Edits to an antibody Fv modelled against a halobacterial DUF433 domain-containing protein

The starting design is an antibody Fv that sits on its target, a DUF433 domain-containing protein from Halobacteria, through the three heavy-chain CDR loops. All structures and outcomes here are computed, and none comes from a binding experiment.

Target sequence: MSSTVQIVKTPDILHGKPRVEGTRVGVLQVGELVRQRQWSISEVADQLGLDDAQVRAATEYYDEHPELMDTLRAQKEARKRSVTQQSQAE

Starting design: VH: EVQLVESGGGLVQPGGSLRLSCAASGFILELHSIHWVRQAPGKGLEWVASINNAEGYIYYADSVKGRFTISADTSKNTAYLQMNSLRAEDTAVYYCARELVDPDTTFIALLYWGQGTLVTVSS VL: DIQMTQSPSSLSASVGDRVTITCRASQSISSLLAWYQQKPGKAPKLLIYSASRLQSGVPSRFSGSRSGTDFTLTISSLQPEDFATYYCQQGKSLPLTFGQGTKVEIK

Co-folded model of the target and the binder:
């Protein structure tokens, strides 16, 4: 039986960003809620439809990869800015 | 309790514009994807657009690309669909929907739906 | 884009009948298929997701199955409240795509 919670990257889900295996939930989103917004494990699990173990696994990965998380955060913000600028120009 | 309420539908001439709203309650819009799905009178369901608020991704059906703009105001917990250059074939009931969240699936399924708002594009 | 071919387009049945509706995907979607029920003037209601998993609150007479790219919705004993239009939907990738629908009518 293999039931260990894993963090995976696959190109066709979240554009290859790290996510909780078996879901479409990205590690960055989970880690930001737990570490930056200081939500409890159970609050994050409830809101995102995860088990507590899944939230813990994502948060652990987040903590262990701070440079990657910084990169992903910057990419997300650039993506949001690009959409806003295009919308305003039109 | 999760609820979605669409508004902003109405009668508009071809080439006109409308903005639809999808007011969300019972969940935090910023953390979830919202989809717009439409249904022409007597016809089937057609996906229109989606916004992944958590990751900042936006997607459109080819039939509306360049004419429709999906957006969200997370401070108001509300998503929007701006519809420009409307055509007769855009006549439909427009639904907003939220994805099912389930720890065991990468699947996109739509669990919560609003009541729909009717858009009629006619001379 | 992934096309969903649903059949039949309509059927007539009596209360108590076993009803079978099928969908075929134009390419592999694994088990990433949902079934919806829609009654006139109402939004669609999710019945089954991941091909065979019953959504909470949906009666057990509804079931789903998969064989390759062929998917089946079965109603084991049709009830009066089951007269509706049913849609399949693939959820593997955007754009989301739906079958054309199957209207289940009283015989």
């Amino acid at each position: 039986m293999s039931s260990t919670v894993q963090i995976v990257k696959t190109p066709d889900i979240l554009h290859g960003k790290p996510r909780v295996e078996g879901t479409r939930v990205g590690v960055l989103q989970v880690g930001e809620l737990v570490r930056q917004r200081q939500w409890s494990i159970s609050e994050v699990a409830d809101q995102l439809g995860l088990d507590d173990a899944q939230v813990r696994a994502a948060t652990e990965y987040y903590d262990e990869h701070p440079e990657l998380m910084d990169t992903l955060r910057a990419q997300k913000e650039a993506r949001k800015r690009s959409v806003t600028q295009q919308s305003q120009a039109e | 309790e999760v609820q979605l309420v669409e508004s902003g539908g109405g009668l508009v001439q071809p080439g006109g514009s409308l903005r639809l709203s999808c007011a969300a309650s019972g969940f935090i819009l910023e953390l979830h994807s919202i989809h717009w799905v439409r249904q022409a009178p007597g016809k089937g369901l057609e996906w229109v657009a989606s916004i992944n608020n958590a990751e900042g991704y936006i997607y459109y059906a080819d039939s509306v690309k360049g004419r429709f703009t999906i957006s969200a105001d997370t401070s108001k917990n509300t998503a929007y669909l701006q519809m420009n250059s409307l055509r007769a074939e855009d006549t439909a009931v427009y639904y907003c929907a939220r994805e099912l969240v389930d720890p065991d699936t990468t699947f996109i399924a739509l669990l919560y739906w609003g009541q729909g708002t009717l858009v009629t594009v006619s001379s | 884009d992934i096309q969903m071919t649903q059949s039949p387009s309509s059927l007539s049945a009596s209360v108590g009948d076993r009803v079978t509706i099928t969908c075929r995907a134009s390419q592999s979607i694994s088990s990433l298929l949902a079934w919806y029920q829609q009654k006139p003037g109402k939004a669609p209601k999710l019945l089954i997701y991941s091909a065979s998993r019953l959504q909470s609150g949906v009666p057990s007479r509804f079931s789903g199955s998969r064989s390759g790219t062929d998917f089946t919705l079965t109603i084991s004993s049709l009830q009066p409240e089951d007269f509706a239009t049913y849609y399949c939907q693939q959820g593997k990738s955007l754009p989301l795509t739906f079958g054309q629908g199957t209207k289940v009518e009283i015989k």

Numbering is sequential along each chain. Binder residues carry H: (heavy) or L: (light), and target residues have no prefix. In CDR-H1, H:Ile28 and H:Leu31 lie against a patch formed by Leu33, Trp39, Gln47 and Leu48. CDR-H2 reaches His15, Lys17 and the helix bearing Lys76, Arg79 and Val83. CDR-H3 runs along the loops around Gly22 and Gly49. Each mutant is compared with the parent, the best design up to that point.

The edit H:p.Glu30Asp, in CDR-H1, ranks lower than the parent. The glutamate forms a salt bridge with Arg37, whereas the aspartate pairs with Lys80. The charge is the same, so the extra methylene of glutamate probably supplies the reach to Arg37, and the new pairing seems a poor substitute.

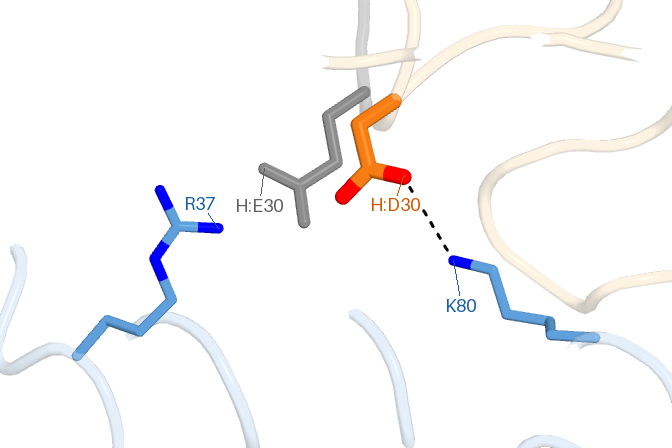
H:p.Glu30Asp with Arg37 and Lys80, showing the old side chain in gray, the new one in orange and target residues in blue. In every panel, a dashed line is a polar contact in that particular model; the text counts only contacts that most of the models share.

With H:p.Leu31Met, H:p.Gly56Pro and H:p.Asp102Gln together, the modelled interface deteriorates sharply. Methionine covers the same patch as leucine but loses the backbone hydrogen bond to Gln29. Proline packs against Arg79, Lys80 and Val83, where glycine made little contact, and glutamine gives up the aspartate's faint touch on Thr23 and Gly49. H:Glu55 gains salt bridges to Lys17 and Arg79, but H:Tyr57 loses its hydrogen bond to Arg79, and CDR-H3 loses packing on Gly22 and Arg24. Proline may distort CDR-H2, although no edit can be singled out.

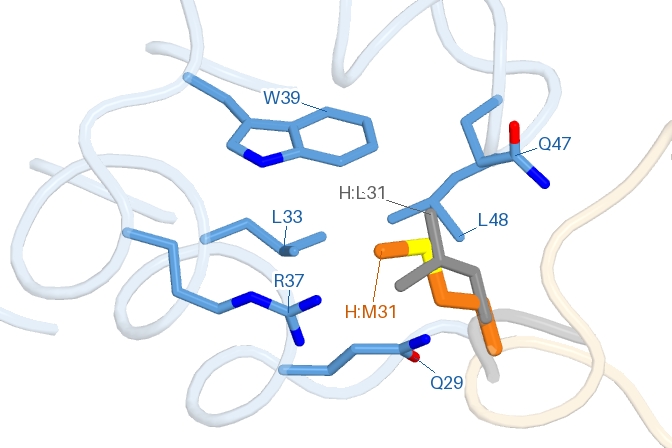
H:p.Leu31Met with Gln29, Leu33, Trp39, Gln47 and Leu48.

H:p.Tyr57Ile is predicted to be highly damaging. In the parent, this CDR-H2 tyrosine packs against His15 and Arg79 and hydrogen-bonds to Lys17 and Arg79. The mutant cannot be placed on the target with confidence. A short, branched side chain probably cannot replace a flat ring against histidine and arginine, and it also lacks the hydroxyl.

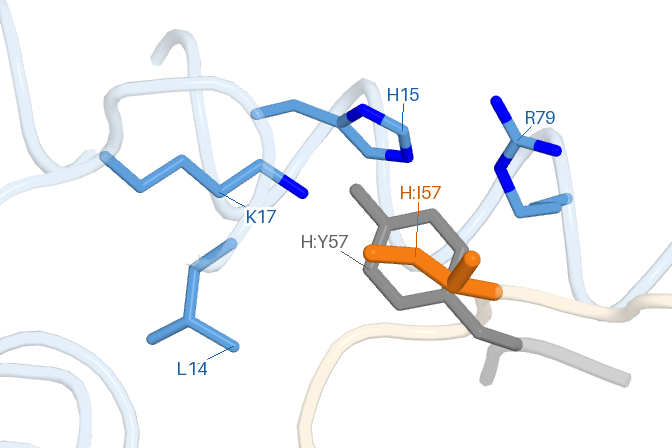
H:p.Tyr57Ile with His15, Lys17 and Arg79.

The mutant combining H:p.Ile28Met, H:p.Asn53Asp and H:p.Glu55Asp ranks far lower. Originally the isoleucine rests on Trp39 and Gln47, the asparagine grazes Lys80, and the glutamate makes a backbone hydrogen bond with Arg79. No reliable binding mode emerges afterwards, so the cause is unresolved, but adding negative charge near a basic helix evidently does not suffice.

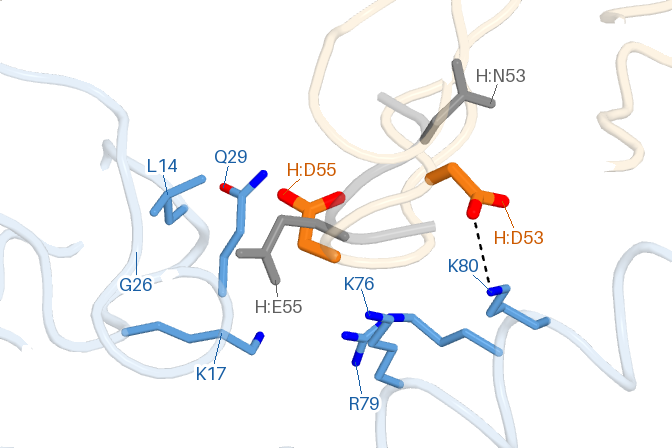
H:p.Glu55Asp and H:p.Asn53Asp with Lys17, Lys76, Arg79 and Lys80.

For H:p.His32Leu with H:p.Ile58Thr, predicted affinity increases. Leucine gives up the histidine's hydrogen bond to the Gln47 backbone and only brushes Gln47 and Leu48. Threonine keeps the isoleucine's packing on Val83, and nearby H:Glu55 gains a salt bridge to Arg79. That ion pair may explain the gain, though it cannot be assigned to either edit. Both are carried forward.

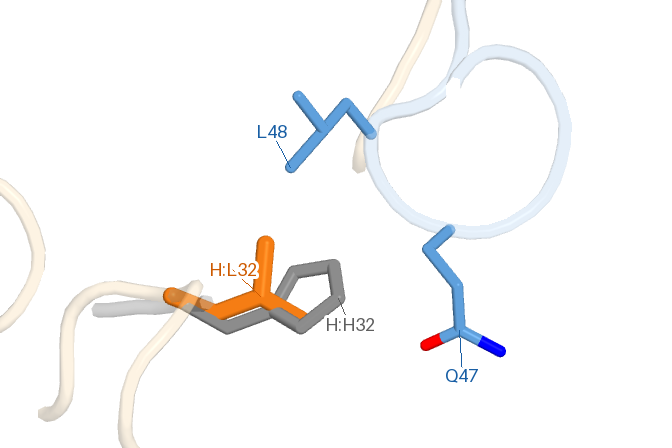
H:p.His32Leu with Gln47 and Leu48.

Combining H:p.Gly56Arg, H:p.Thr106Leu and H:p.Ile108Thr causes a large decrease in predicted affinity. Arginine adds packing on Lys76 and a salt bridge to Glu77, and H:Tyr59 gains packing on His15. In CDR-H3, however, leucine keeps Gly22 and Thr23 while losing the threonine's contacts with Ile13 and Arg24, and the smaller residue at H:108 scarcely reaches Arg24. The looser fit around Arg24 plausibly outweighs the additions.

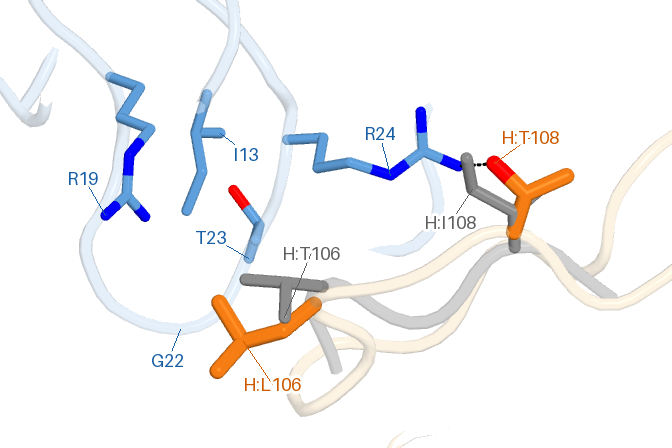
H:p.Thr106Leu and H:p.Ile108Thr with Ile13, Gly22, Thr23 and Arg24.

H:p.Asn52Asp lowers the ranking. Both side chains make only marginal contact with Leu14 from CDR-H2, while farther away H:Pro103 loses its packing on Leu50. The local contacts do not explain the result, although a charge with no target partner may be costly beside a leucine.

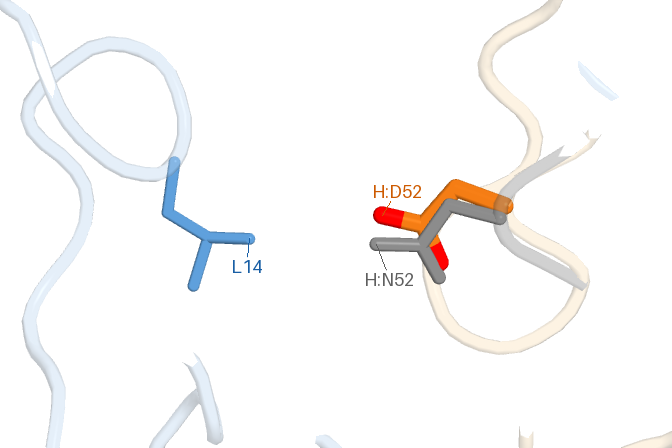
H:p.Asn52Asp with Leu14.

The modelled interface deteriorates with H:p.Asp102Asn, in CDR-H3. Aspartate lightly touches Gly49, and asparagine makes similarly faint contact with Gly22, Thr23 and Gly49. The neighbouring H:Pro103 stops packing on Gly49 and Leu50, which suggests that the aspartate helps to hold the loop in shape.

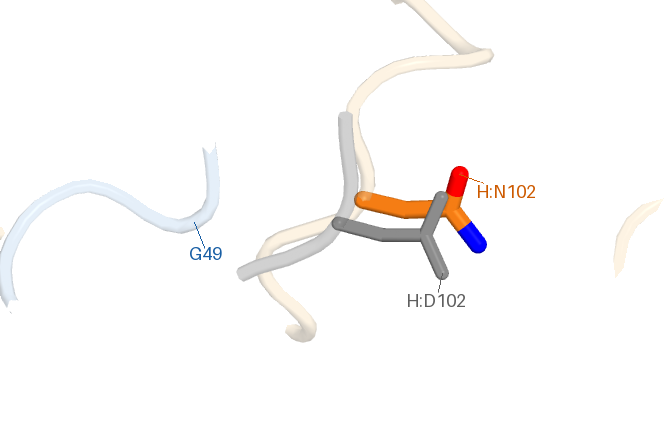
H:p.Asp102Asn with Gly49.

Together, H:p.Tyr57Ile and H:p.Thr106Ser rank far below the parent. They replace the ring against His15 and Arg79 and trim a side chain that packs on Ile13, Gly22, Thr23 and Arg24. Again the complex has no dependable model. Since the tyrosine edit alone had this effect, little can be inferred about serine.

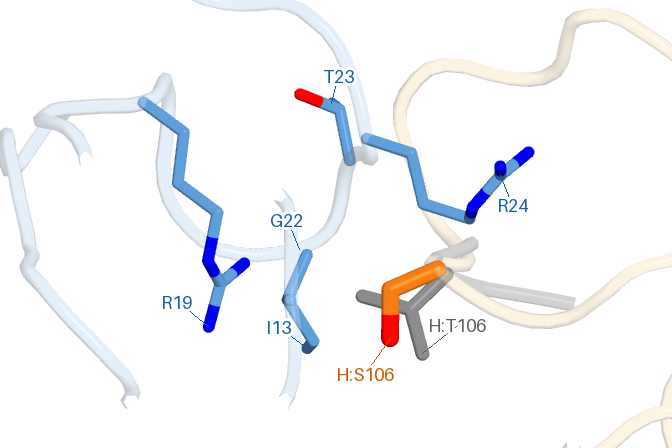
H:p.Thr106Ser with Ile13, Gly22, Thr23 and Arg24.

H:p.Val101Leu is predicted to be advantageous. Both residues pack on Gly49 from CDR-H3, and H:Pro103 loses its own contact with that glycine. The longer leucine may better fill the space over a residue that has no side chain, though the contacts show no clear gain. This mutant becomes the parent.

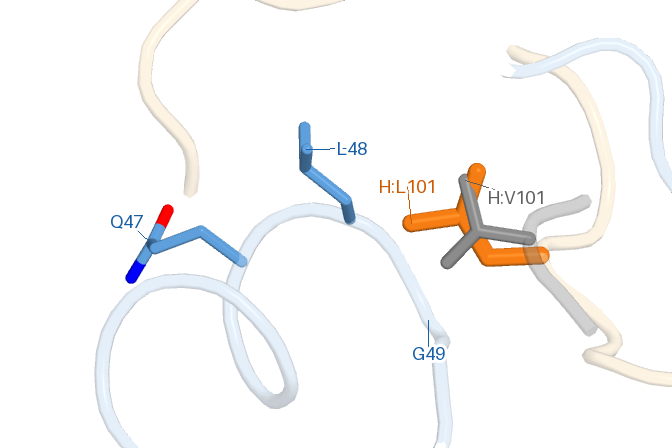
H:p.Val101Leu with Gln47, Leu48 and Gly49.

Predicted affinity decreases with H:p.Leu32Phe, H:p.Ser33Asn and H:p.Pro103Lys. Phenylalanine, like leucine, hardly engages Gln47, and neither residue at H:33 makes lasting target contact. Lysine keeps the proline's packing on Asp51 and backbone hydrogen bond to Gln54, and adds a salt bridge to Asp51 and a main-chain hydrogen bond with Gly49, but loses packing on Leu50. The framework residue H:Gln82 also meets Glu90. The cost could lie in the lost packing or in the bulkier CDR-H1 residues.

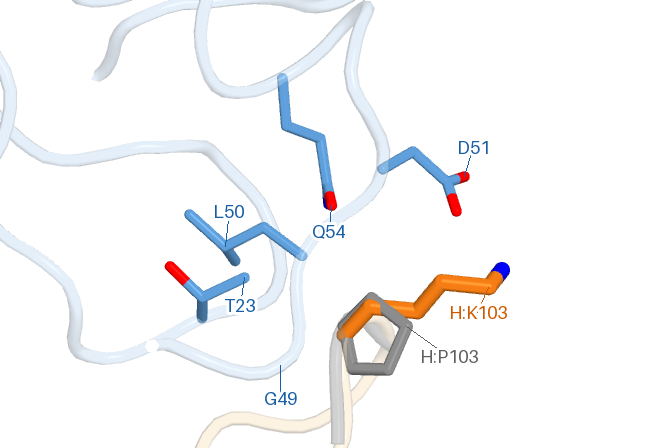
H:p.Pro103Lys with Gly49, Leu50, Asp51 and Gln54.

The modelled interface improves with H:p.Ile28Phe, H:p.Leu32His and H:p.Phe107Val. In the parent, isoleucine packs only on Trp39, whereas the broader phenylalanine covers Gln47 too. The returning histidine restores the hydrogen bond to the Gln47 backbone. Neither residue at H:107 holds a target contact, but the adjacent H:Thr106 gains a backbone hydrogen bond to Arg24. Any of these changes could contribute, and all three edits are retained.

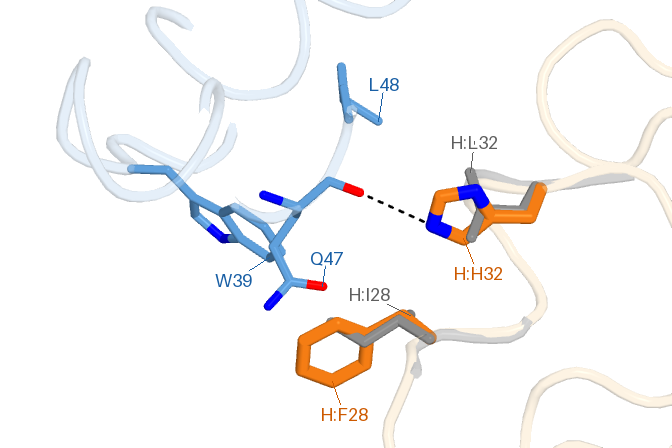
H:p.Ile28Phe and H:p.Leu32His with Trp39, Gln47 and Leu48.

The set H:p.Phe28Ile, H:p.Gly56Leu and H:p.Pro103Lys ranks about level with the parent. Isoleucine gives up Gln47, leucine adds packing on Lys76 and Lys80, and H:Asn53 loses a backbone hydrogen bond to Lys80. Lysine again bonds to Asp51 and Gly49, this time keeping the packing on Leu50. Gains and losses may cancel, and the parent is kept.

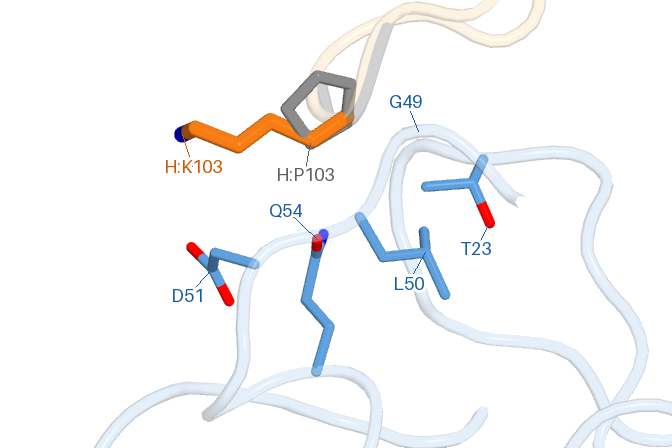
H:p.Pro103Lys with Gly49, Leu50, Asp51 and Gln54.

H:p.Leu31Gln, H:p.Gly56Gln and H:p.Thr105Ser are jointly predicted to be tolerated, leaving the parent in place. Glutamine at H:31 keeps Leu33 but trades packing on Trp39 and Leu48 for a further hydrogen bond to Gln29. At H:56, glutamine packs along Lys76, Arg79 and Lys80 and makes a backbone hydrogen bond to Arg79. Serine preserves the bond to Gly22, as expected for one joining two main chains. H:Asn53 loses its bond to Lys80 and H:Pro103 its packing on Asp51, so the new contacts may merely compensate.

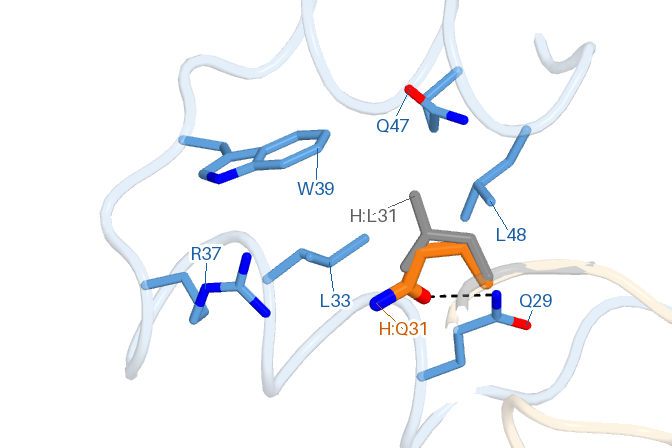
H:p.Leu31Gln with Gln29, Leu33, Trp39 and Leu48.

With H:p.Tyr57Phe, predicted affinity is essentially unchanged. The hydrogen bonds to Lys17 and Arg79 disappear, but the ring packs on His15, Lys17 and Arg79. Set beside the isoleucine result, this suggests that the aromatic ring matters much more than the hydroxyl. The parent keeps its tyrosine.

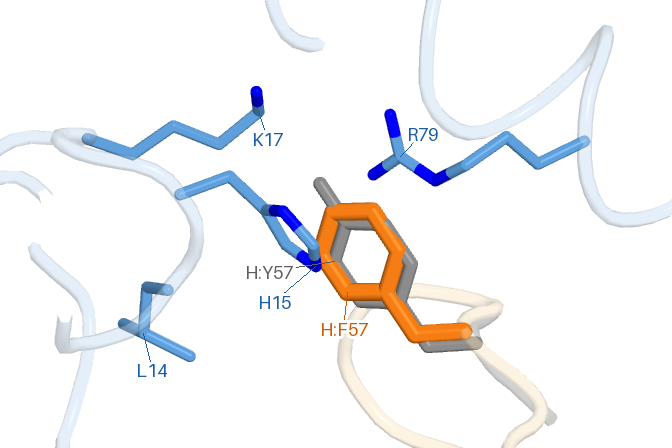
H:p.Tyr57Phe with His15, Lys17 and Arg79.

H:p.Ile108Tyr ranks about the same as the parent and is not carried forward. Isoleucine and tyrosine both pack on Arg24, so the position appears to accept an aliphatic or aromatic side chain large enough to reach it.

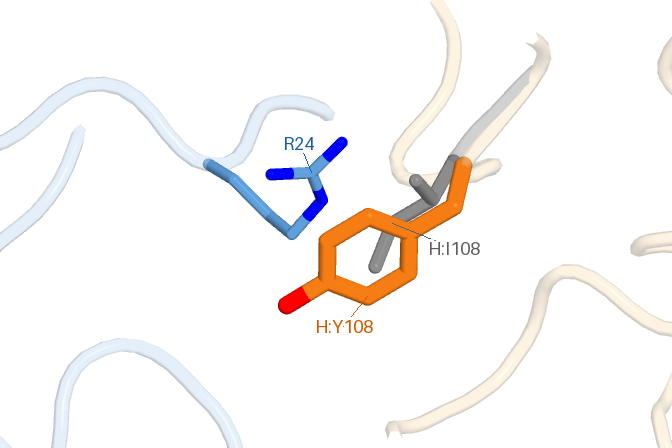
H:p.Ile108Tyr with Arg24.

The best design overall ranks far higher than the start and has a confidently modelled interface. It carries H:p.Ile28Phe, H:p.Ile58Thr, H:p.Val101Leu and H:p.Phe107Val, with H:His32 restored.

Final design: VH: EVQLVESGGGLVQPGGSLRLSCAASGFFLELHSIHWVRQAPGKGLEWVASINNAEGYTYYADSVKGRFTISADTSKNTAYLQMNSLRAEDTAVYYCARELLDPDTTVIALLYWGQGTLVTVSS VL: DIQMTQSPSSLSASVGDRVTITCRASQSISSLLAWYQQKPGKAPKLLIYSASRLQSGVPSRFSGSRSGTDFTLTISSLQPEDFATYYCQQGKSLPLTFGQGTKVEIK

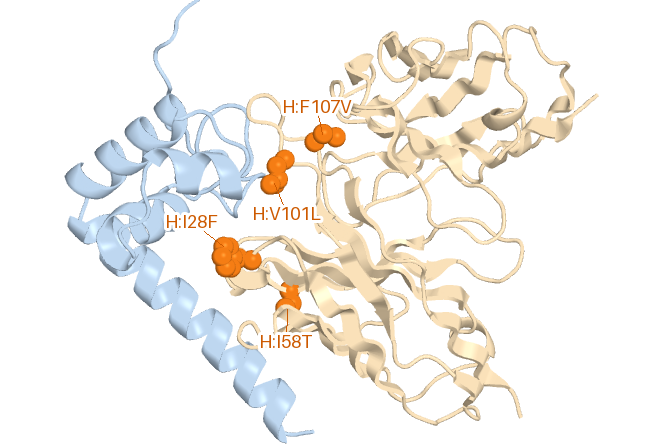
The whole final complex, with the target in pale blue, the binder in pale orange and side chains that differ from the start as orange spheres.

The predictions favor a binder that engages this target with all three heavy-chain loops, with the light chain adding a backbone hydrogen bond from L:Lys92 to Arg24. The clearest preferences, each from a single edit, are an aromatic ring at H:57 against His15 and Arg79, glutamate at H:30 to reach Arg37, leucine at H:101 over Leu48 and Gly49, asparagine at H:52 and aspartate at H:102.

Less certainly, because the evidence comes mostly from combined edits, they favor a hydrophobic residue at H:28 on Trp39, histidine at H:32 for the Gln47 backbone, and glutamate at H:55 paired with Arg79. The best design also keeps leucine at H:31 on Leu33 and Trp39, threonine at H:106 against the Gly22 loop, and a large side chain at H:108 on Arg24. The changes to avoid are replacing the H:57 ring with a branched side chain, shortening H:30, charging H:52 and neutralizing H:102. Proline and arginine at H:56 appear only in mutants that rank far lower, and a new salt bridge is no assurance of higher predicted affinity when existing contacts are lost.